Side-chain changes in a minibinder designed against a bacterial response regulator

The target is a response regulator from the Terrabacteria group, possibly a single domain of a larger protein. The binder is a helical miniprotein of 69 residues. All structures here are computed, and each reported effect comes from an assessment of the modelled interface, not from measurement.

Target sequence: MPRILIADDSPAIRLLVKRHLQTDGHEVVEAADGPEALELGRNESFDLAILDQLMPGLKGIDVLQTWRSEGRDFPVVLLSGVDDHHAVVNSLSEGAADYIRKPFSPTELKARIDRILVTPA

Starting binder sequence: DLLKLAKKVFKKIVKAFKKQIKLDSKDIYDIRMATYLIAEDSKNEKEFKKTIEELFKEVLEELKKEKSQ

Predicted complex (target, then binder):
């Protein structure tokens, strides 16, 4: 069973995503801010992480960069409420597996997640 | 249609939550986003209302923990 980290400081968004992923039997672990997400990825094994870009403490890209600098290489999907071409390019060049704008369809997010999980790097 | 229902439901959720916790503008924006996303993903009114009730029960409890109030 894939084990997925969801990090978003919005309980409404976080729980919506969790609920949708759990329907297919994915195990979901939650983080409410950047520092919590960072520590979870340091201390636990995940098949994929979904990080909101704008979180208290640390941005999603900063968490990703820190994980990579520490040898953590599981795929990461970033969520953003801003459709910024520069932010998209930077995120993919920094090793994000996908970059998804809010608002997003939970069904489409799950499909993108499943595609990444089937196609290991 | 479900989008018109979503507007009514969002307002009811915010009103009900404000009776128990303080909501800032980010909380309200996120509740609105989640409510409308559920409406777009739901097949009918029954499914929408069931999903809303189940999700926002959990959301309220999580917000209570985070706000310690």
């Amino acid at each position: 069973m894939p084990r997925i980290l969801i990090a978003d400081d919005s309980p409404a968004i976080r729980l919506l995503v969790k609920r949708h992923l759990q329907t297919d039997g994915h195990e979901v672990v939650e983080a409410a801010d950047g520092p919590e997400a960072l520590e979870l990825g340091r201390n636990e094994s995940f098949d994929l992480a979904i990080l909101d870009q704008l979180m208290p403490g640390l941005k999603g890209i900063d968490v990703l960069q820190t994980w990579r600098s520490e040898g953590r290489d599981f795929p990461v999907v970033l969520l953003s409420g801003v459709d910024d071409h520069h932010a998209v390019v930077n995120s993919l060049s920094e090793g994000a597996a996908d970059y998804i704008r809010k608002p997003f369809s939970p069904t489409e997010l799950k499909a993108r997640i499943d595609r990444i999980l089937v196609t290991p790097a | 249609d479900l989008l018109k229902l979503a507007k009514k439901v969002f307002k009811k959720i915010v009103k009900a939550f404000k009776k128990q916790i303080k909501l800032d503008s980010k909380d309200i924006y996120d509740i609105r986003m989640a409510t409308y996303l559920i409406a777009e993903d739901s097949k009918n009114e029954k499914e929408f209302k069931k999903t809303i009730e189940e999700l926002f029960k959990e959301v309220l409890e999580e917000l209570k923990k985070e706000k310690s109030q």

The site on the target comprises a helix bearing Pro11, Ala12, Ile13, Leu15 and Leu16, the preceding loop residues Asp9 and Ser10, and the stretch from Lys102 to Thr107. Arg14, Arg19 and His20 add polar side chains along the helix. The binder meets this surface with its second helix, which includes positions 26 to 41, and its third, which includes positions 54 to 66. Each round alters the parent sequence, meaning the best design so far, and is compared with it.

Round 1 introduces D41E, and the predicted binding does not change. In the binder's second helix, Asp41 hydrogen bonds to the target's Thr107. The longer glutamate also bonds to His20, Ser105 and the Thr107 backbone, and rests against Pro106. This richer network brings no evident benefit, and the parent sequence stands.

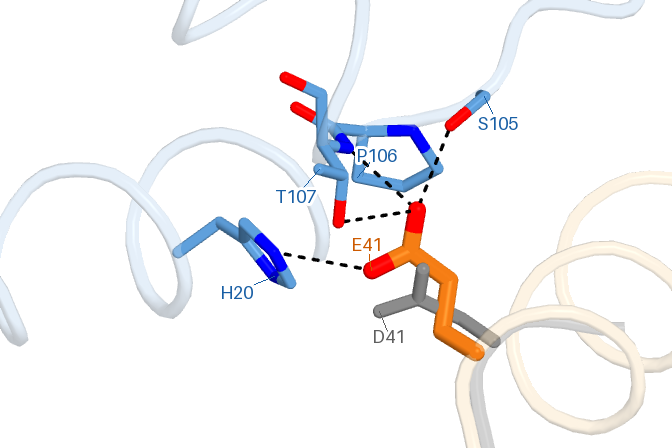
D41E beside the target's His20, Ser105, Pro106 and Thr107, with the old side chain in gray, the new one in orange and target residues in blue. Dashes in these pictures mark polar contacts in a single prediction; the text follows the consensus of the predictions, so the two can differ.

In round 2, L37V makes for a binder of unchanged predicted strength. Leu37, in the second helix, lies against the target's Leu16, Pro103 and Phe104, whereas valine touches Leu16 and Pro106. Elsewhere, the binder's Met33 gains the target's Phe104, and its Ala34 loses the target's Ala12. Nonpolar contact seems to be redistributed without net gain, and leucine stays.

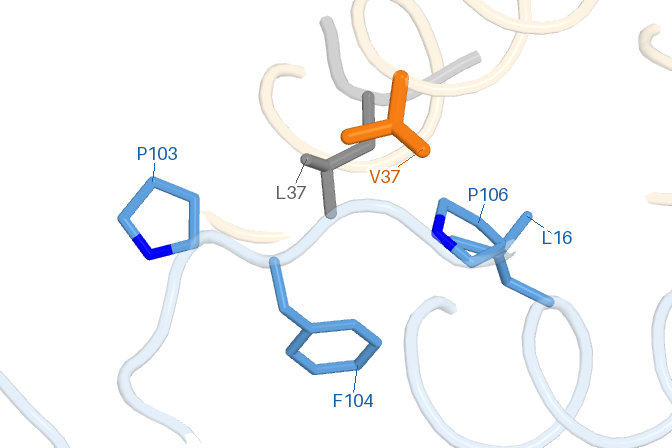
L37V with the target's Leu16, Pro103, Phe104 and Pro106.

Round 3 sets a variant carrying D41E and E58Q against the parent sequence, and their predicted binding is indistinguishable. Here Glu41 touches the target's Pro106 without the Thr107 hydrogen bond, so its modelled network varies between designs. In the third helix, Glu58 lies against the target's Leu15, which glutamine only grazes. Neither change is kept.

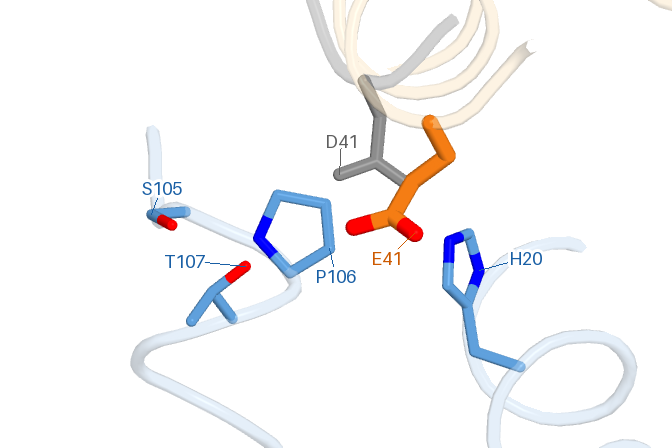
D41E, from round 3, with the target's His20, Ser105, Pro106 and Thr107.

In the E58V variant of round 4, predicted recognition of the target is far poorer than in the parent sequence. Valine meets the target's Leu15 just as glutamate does, so the contacts do not explain the loss. A side chain branched close to the backbone may sit badly at this point in the helix, but that is conjecture. Glu58 remains.

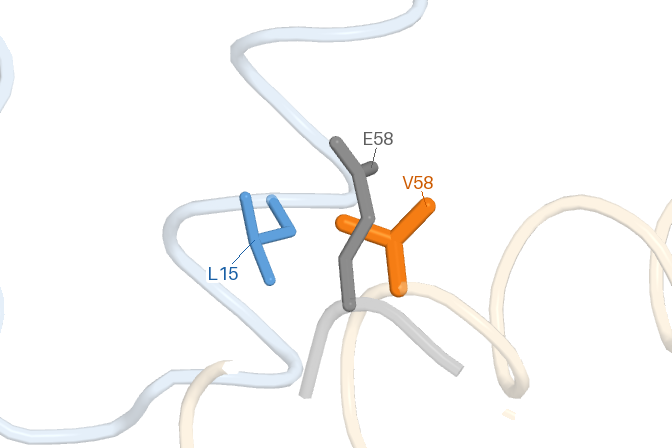
E58V with the target's Leu15.

Round 5 tests I31K, and predicted binding decreases sharply. Ile31, in the binder's second helix, only brushes the target's Ala12, yet with lysine the complex can no longer be modelled reliably. The isoleucine may support the binder's own fold, or a charge may be unwelcome so near the nonpolar interface. The change is discarded.

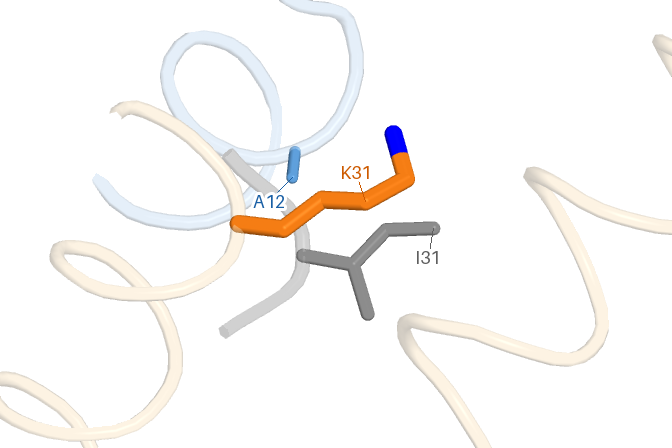
I31K with the target's Ala12.

With E58S, in round 6, the binder is expected to hold the target about as well as before. Serine is too short to do more than skim the target's Leu15. Together with the glutamine variant, this suggests that the contact is dispensable and that the penalty in round 4 reflects something particular to valine. The parent sequence is retained.

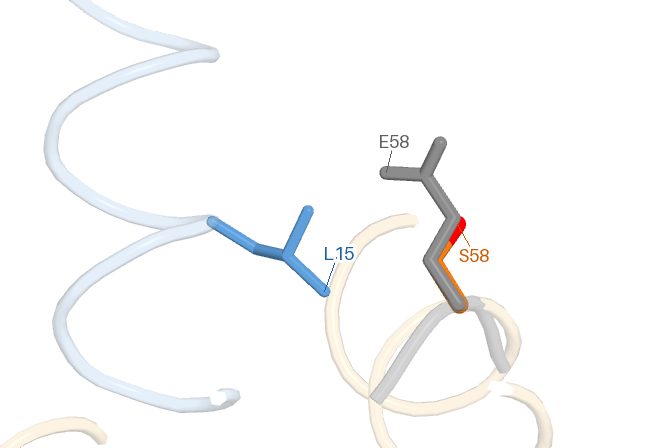
E58S with the target's Leu15.

Round 7 compares E54D with the parent sequence and finds the predicted binding equivalent. Glu54, in the third helix, both leans on the target's Arg19 and forms a salt bridge with it. The shorter aspartate keeps only the salt bridge, while the binder's Glu58 forms another to the same arginine. Charge pairing is thus preserved, and the change is not adopted.

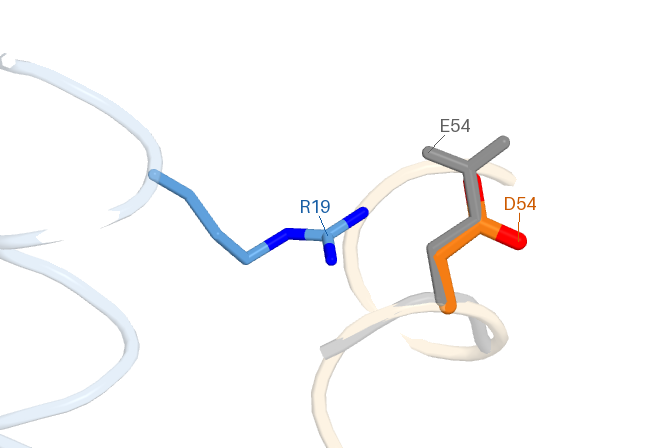
E54D with the target's Arg19.

In round 8, the L63F variant has a predicted recognition of the target equal to that of the parent sequence. Leucine and phenylalanine both cover the target's Pro11 from the third helix. The aromatic ring is accommodated but finds no new partner, so Leu63 stays.

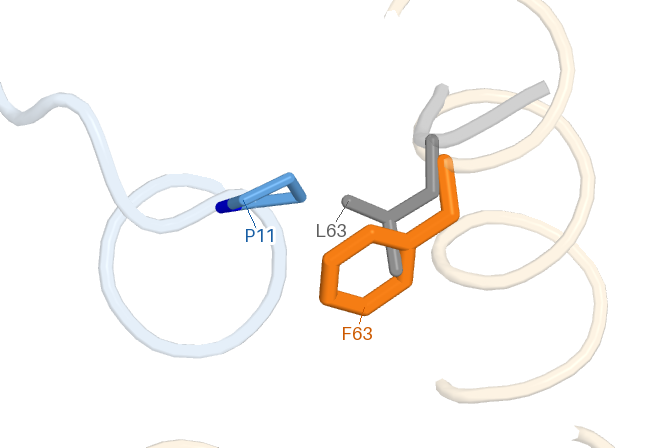
L63F with the target's Pro11.

Round 9 combines A34V with D41E, and predicted binding increases. Ala34, in the second helix, touches only the target's Ala12, whereas valine also reaches Ile13 and Leu16. Glu41 hydrogen bonds to the target's His20 and to the side chain and backbone of Thr107, and it meets Pro106. The binder's Asp30 loses some contact with the target's Ser10. Because D41E alone is neutral, fuller occupation of the nonpolar patch by valine is the likelier cause, although A34V is not tested alone and the two may cooperate. Both changes enter the parent sequence.

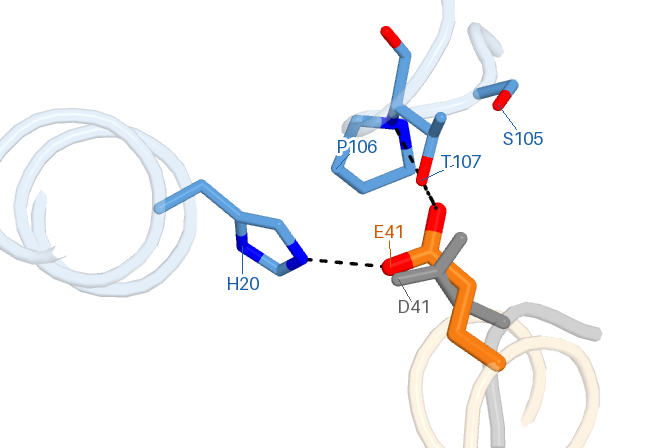
D41E, from round 9, with the target's His20, Ser105, Pro106 and Thr107.

In round 10, L55R makes for a worse binder by prediction. Leu55, in the third helix, sits against the target's Leu15 and Leu16. Arginine keeps Leu15 but leaves Leu16, and brings its positive charge close to the target's Arg19. That residue loses the binder's Thr51 and Glu54 as partners, though it gains Glu58, and the bond from Glu41 to the target's Thr107 backbone disappears. Repulsion and reduced hydrophobic burial plausibly account for the decline, and leucine is kept.

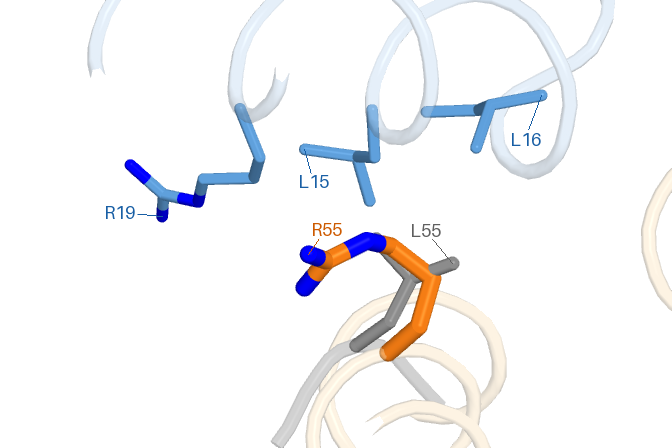
L55R with the target's Leu15, Leu16 and Arg19.

Round 11 sets E54K against the parent sequence, and the predicted binding is much the same. The salt bridge to the target's Arg19 is lost, and lysine makes no lasting contact. Since aspartate and lysine both serve about as well as glutamate, this ion pair appears to contribute little. The change is not carried forward.

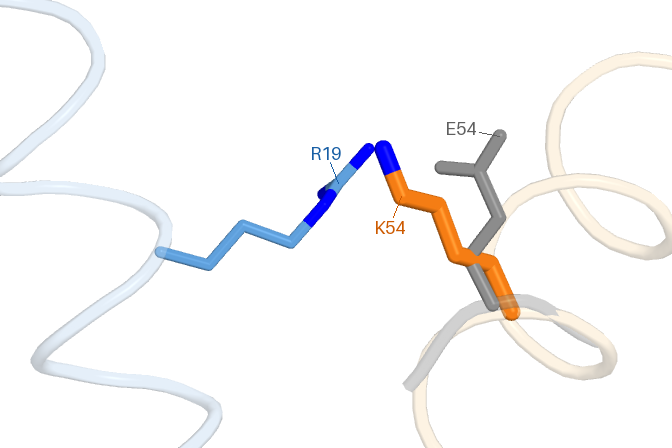
E54K with the target's Arg19.

In round 12, the variant with E41S and V59I shows poorer predicted recognition of the target. Serine gives up the hydrogen bonds of Glu41 and scarcely reaches the target's His20. In the third helix, isoleucine contacts the target's Ala12 and Leu15, where Val59 contacts Pro11 and Ala12, and the binder's Leu37 picks up the target's Phe104. Either the lost polar network or the shifted packing could be responsible, and both changes are dropped.

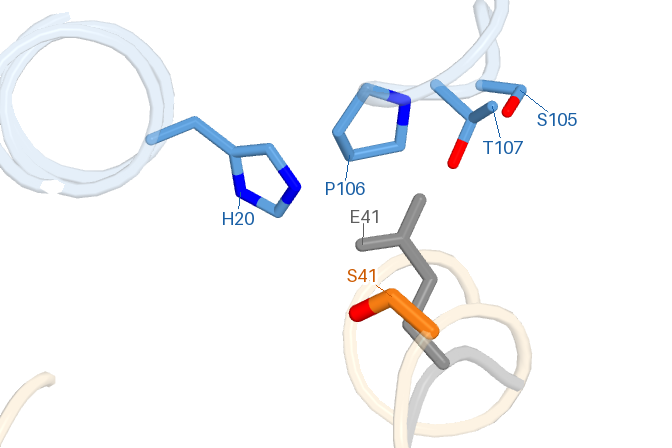
E41S with the target's His20, Ser105, Pro106 and Thr107.

Round 13 makes K26Q, with no appreciable change in predicted binding. Lys26, in the second helix, forms a salt bridge with the target's Asp9, while glutamine finds no stable partner. Exposed ion pairs compete with water and often add little, which may be the case here. Lys26 remains.

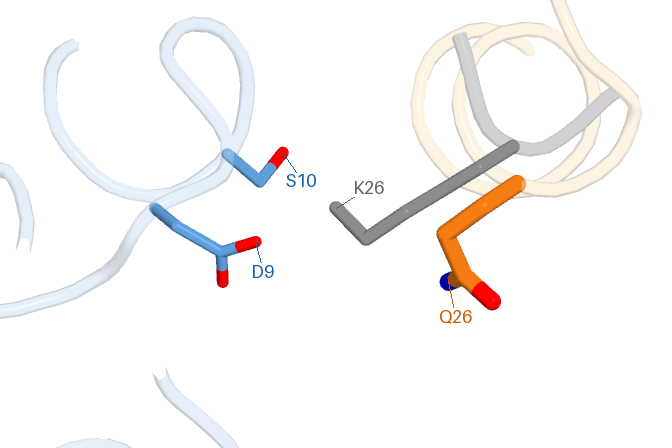
K26Q with the target's Asp9 and Ser10.

In round 14, E41I makes for a far worse predicted binder, and no dependable arrangement of the complex emerges. An isoleucine side chain cannot form the hydrogen bonds that glutamate makes with the target's His20 and Thr107. With aspartate and glutamate comparable, and the serine-containing variant worse, this site appears to suit a polar group long enough to reach its partners. Glu41 is retained.

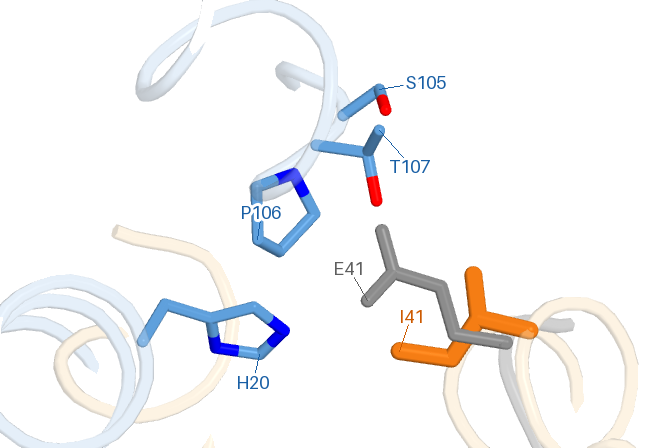
E41I, laid onto the earlier design's pose, with the target's His20, Ser105, Pro106 and Thr107.

Round 15 compares D30G with the parent sequence, and the two are indistinguishable in predicted binding. Asp30, in the second helix, hydrogen bonds to the target's Ser10, whereas glycine is merely near Ser10, Ala12 and Ile13. The binder's Lys26 and Met33 gain contact with the target's Asp9 and Phe104, respectively, and its Thr51 leaves the target's Arg19. The hydrogen bond seems expendable or compensated, and the parent sequence stands.

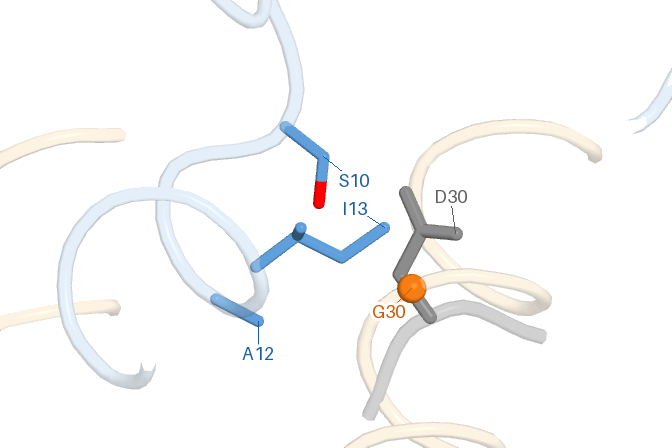
D30G with the target's Ser10, Ala12 and Ile13.

In the L37R variant of round 16, predicted recognition is poorer than in the parent sequence. Leu37 now lies against the target's Leu16 and Pro106. Arginine keeps Pro106 and hydrogen bonds to the Phe104 backbone, but abandons Leu16. The tolerated valine preserves that contact, so nonpolar cover of Leu16 probably matters more than the added bond. Leucine stays.

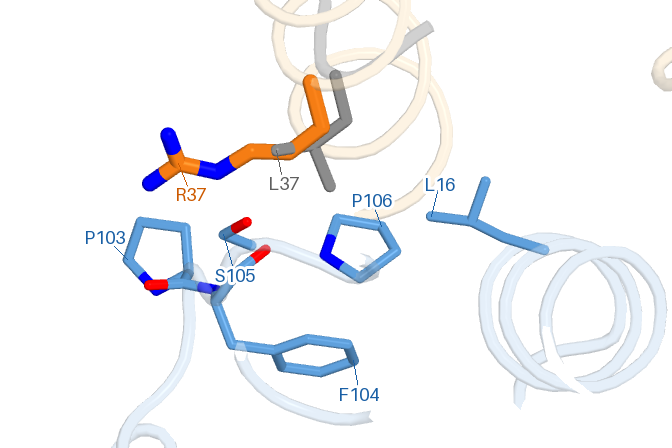
L37R with the target's Leu16, Pro103, Phe104, Ser105 and Pro106.

Round 17 introduces D1S, and predicted binding increases. Neither aspartate nor serine at the binder's amino terminus makes a persistent contact with the target. The only interface difference is closer contact between the binder's Asp30 and the target's Ser10, which hardly explains the gain. Ser1 joins the parent sequence.

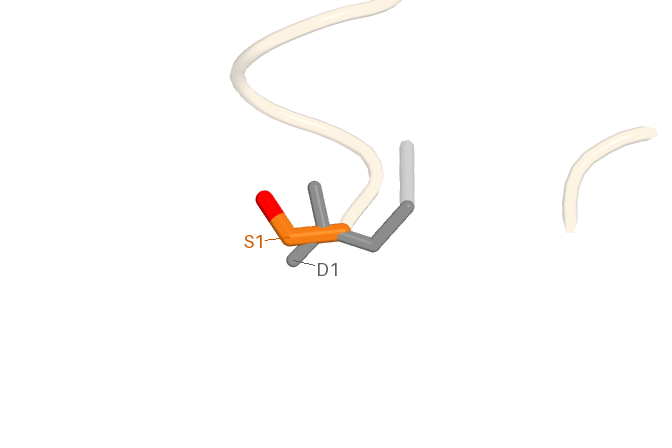
D1S, with no target residue close enough to be drawn.

In round 18, E62T makes for a better predicted binder. Glu62, in the third helix, rests on the target's Pro11 and forms a salt bridge with Arg14. Threonine keeps the proline contact and gives up the bridge. A compact, uncharged side chain may suit the surface of Pro11, particularly as the binder's Glu66 still pairs with the target's Arg14, but the contacts alone do not establish this. The change is kept.

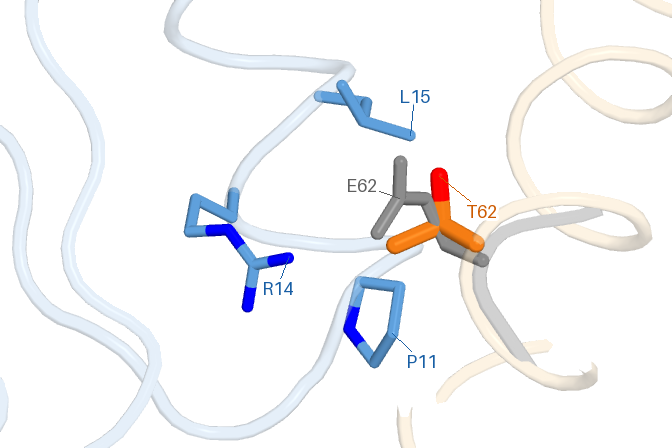
E62T with the target's Pro11, Arg14 and Leu15.

The best design overall carries D1S, A34V, D41E and E62T. Its interface is modelled with confidence, and it is predicted to bind far better than the starting design.

Final binder sequence: SLLKLAKKVFKKIVKAFKKQIKLDSKDIYDIRMVTYLIAEESKNEKEFKKTIEELFKEVLETLKKEKSQ

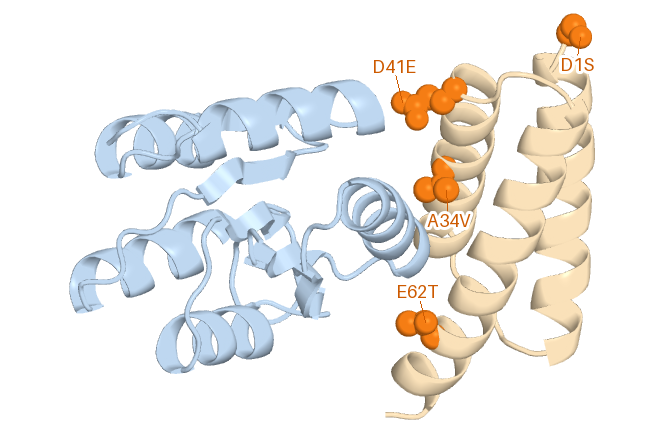
The whole final complex, with the target in pale blue, the binder in pale orange and the side chains that differ from the start as orange spheres.

The predictions favor a binder that covers the target's nonpolar helix face with aliphatic side chains. Valine at binder position 34, adopted together with Glu41, spans the target's Ala12, Ile13 and Leu16. Leucine or valine at position 37 covers Leu16, and leucine at 55 covers Leu15 and Leu16. The binder's Met33, Ile38, Val59 and Leu63 complete this surface, with phenylalanine also tolerated at 63. Position 41 is best served by an acidic side chain able to hydrogen bond around the target's Thr107 and His20. Threonine is preferred to glutamate at 62, as is serine to aspartate at position 1, for less clear reasons.

The salt bridges from binder positions 26 and 54 and the hydrogen bond from position 30 can each be given up at little predicted cost, and position 58 accepts glutamate, glutamine or serine. The predictions weigh against arginine at 37 or 55, against serine at 41 combined with isoleucine at 59, and most strongly against lysine at 31, isoleucine at 41 and valine at 58.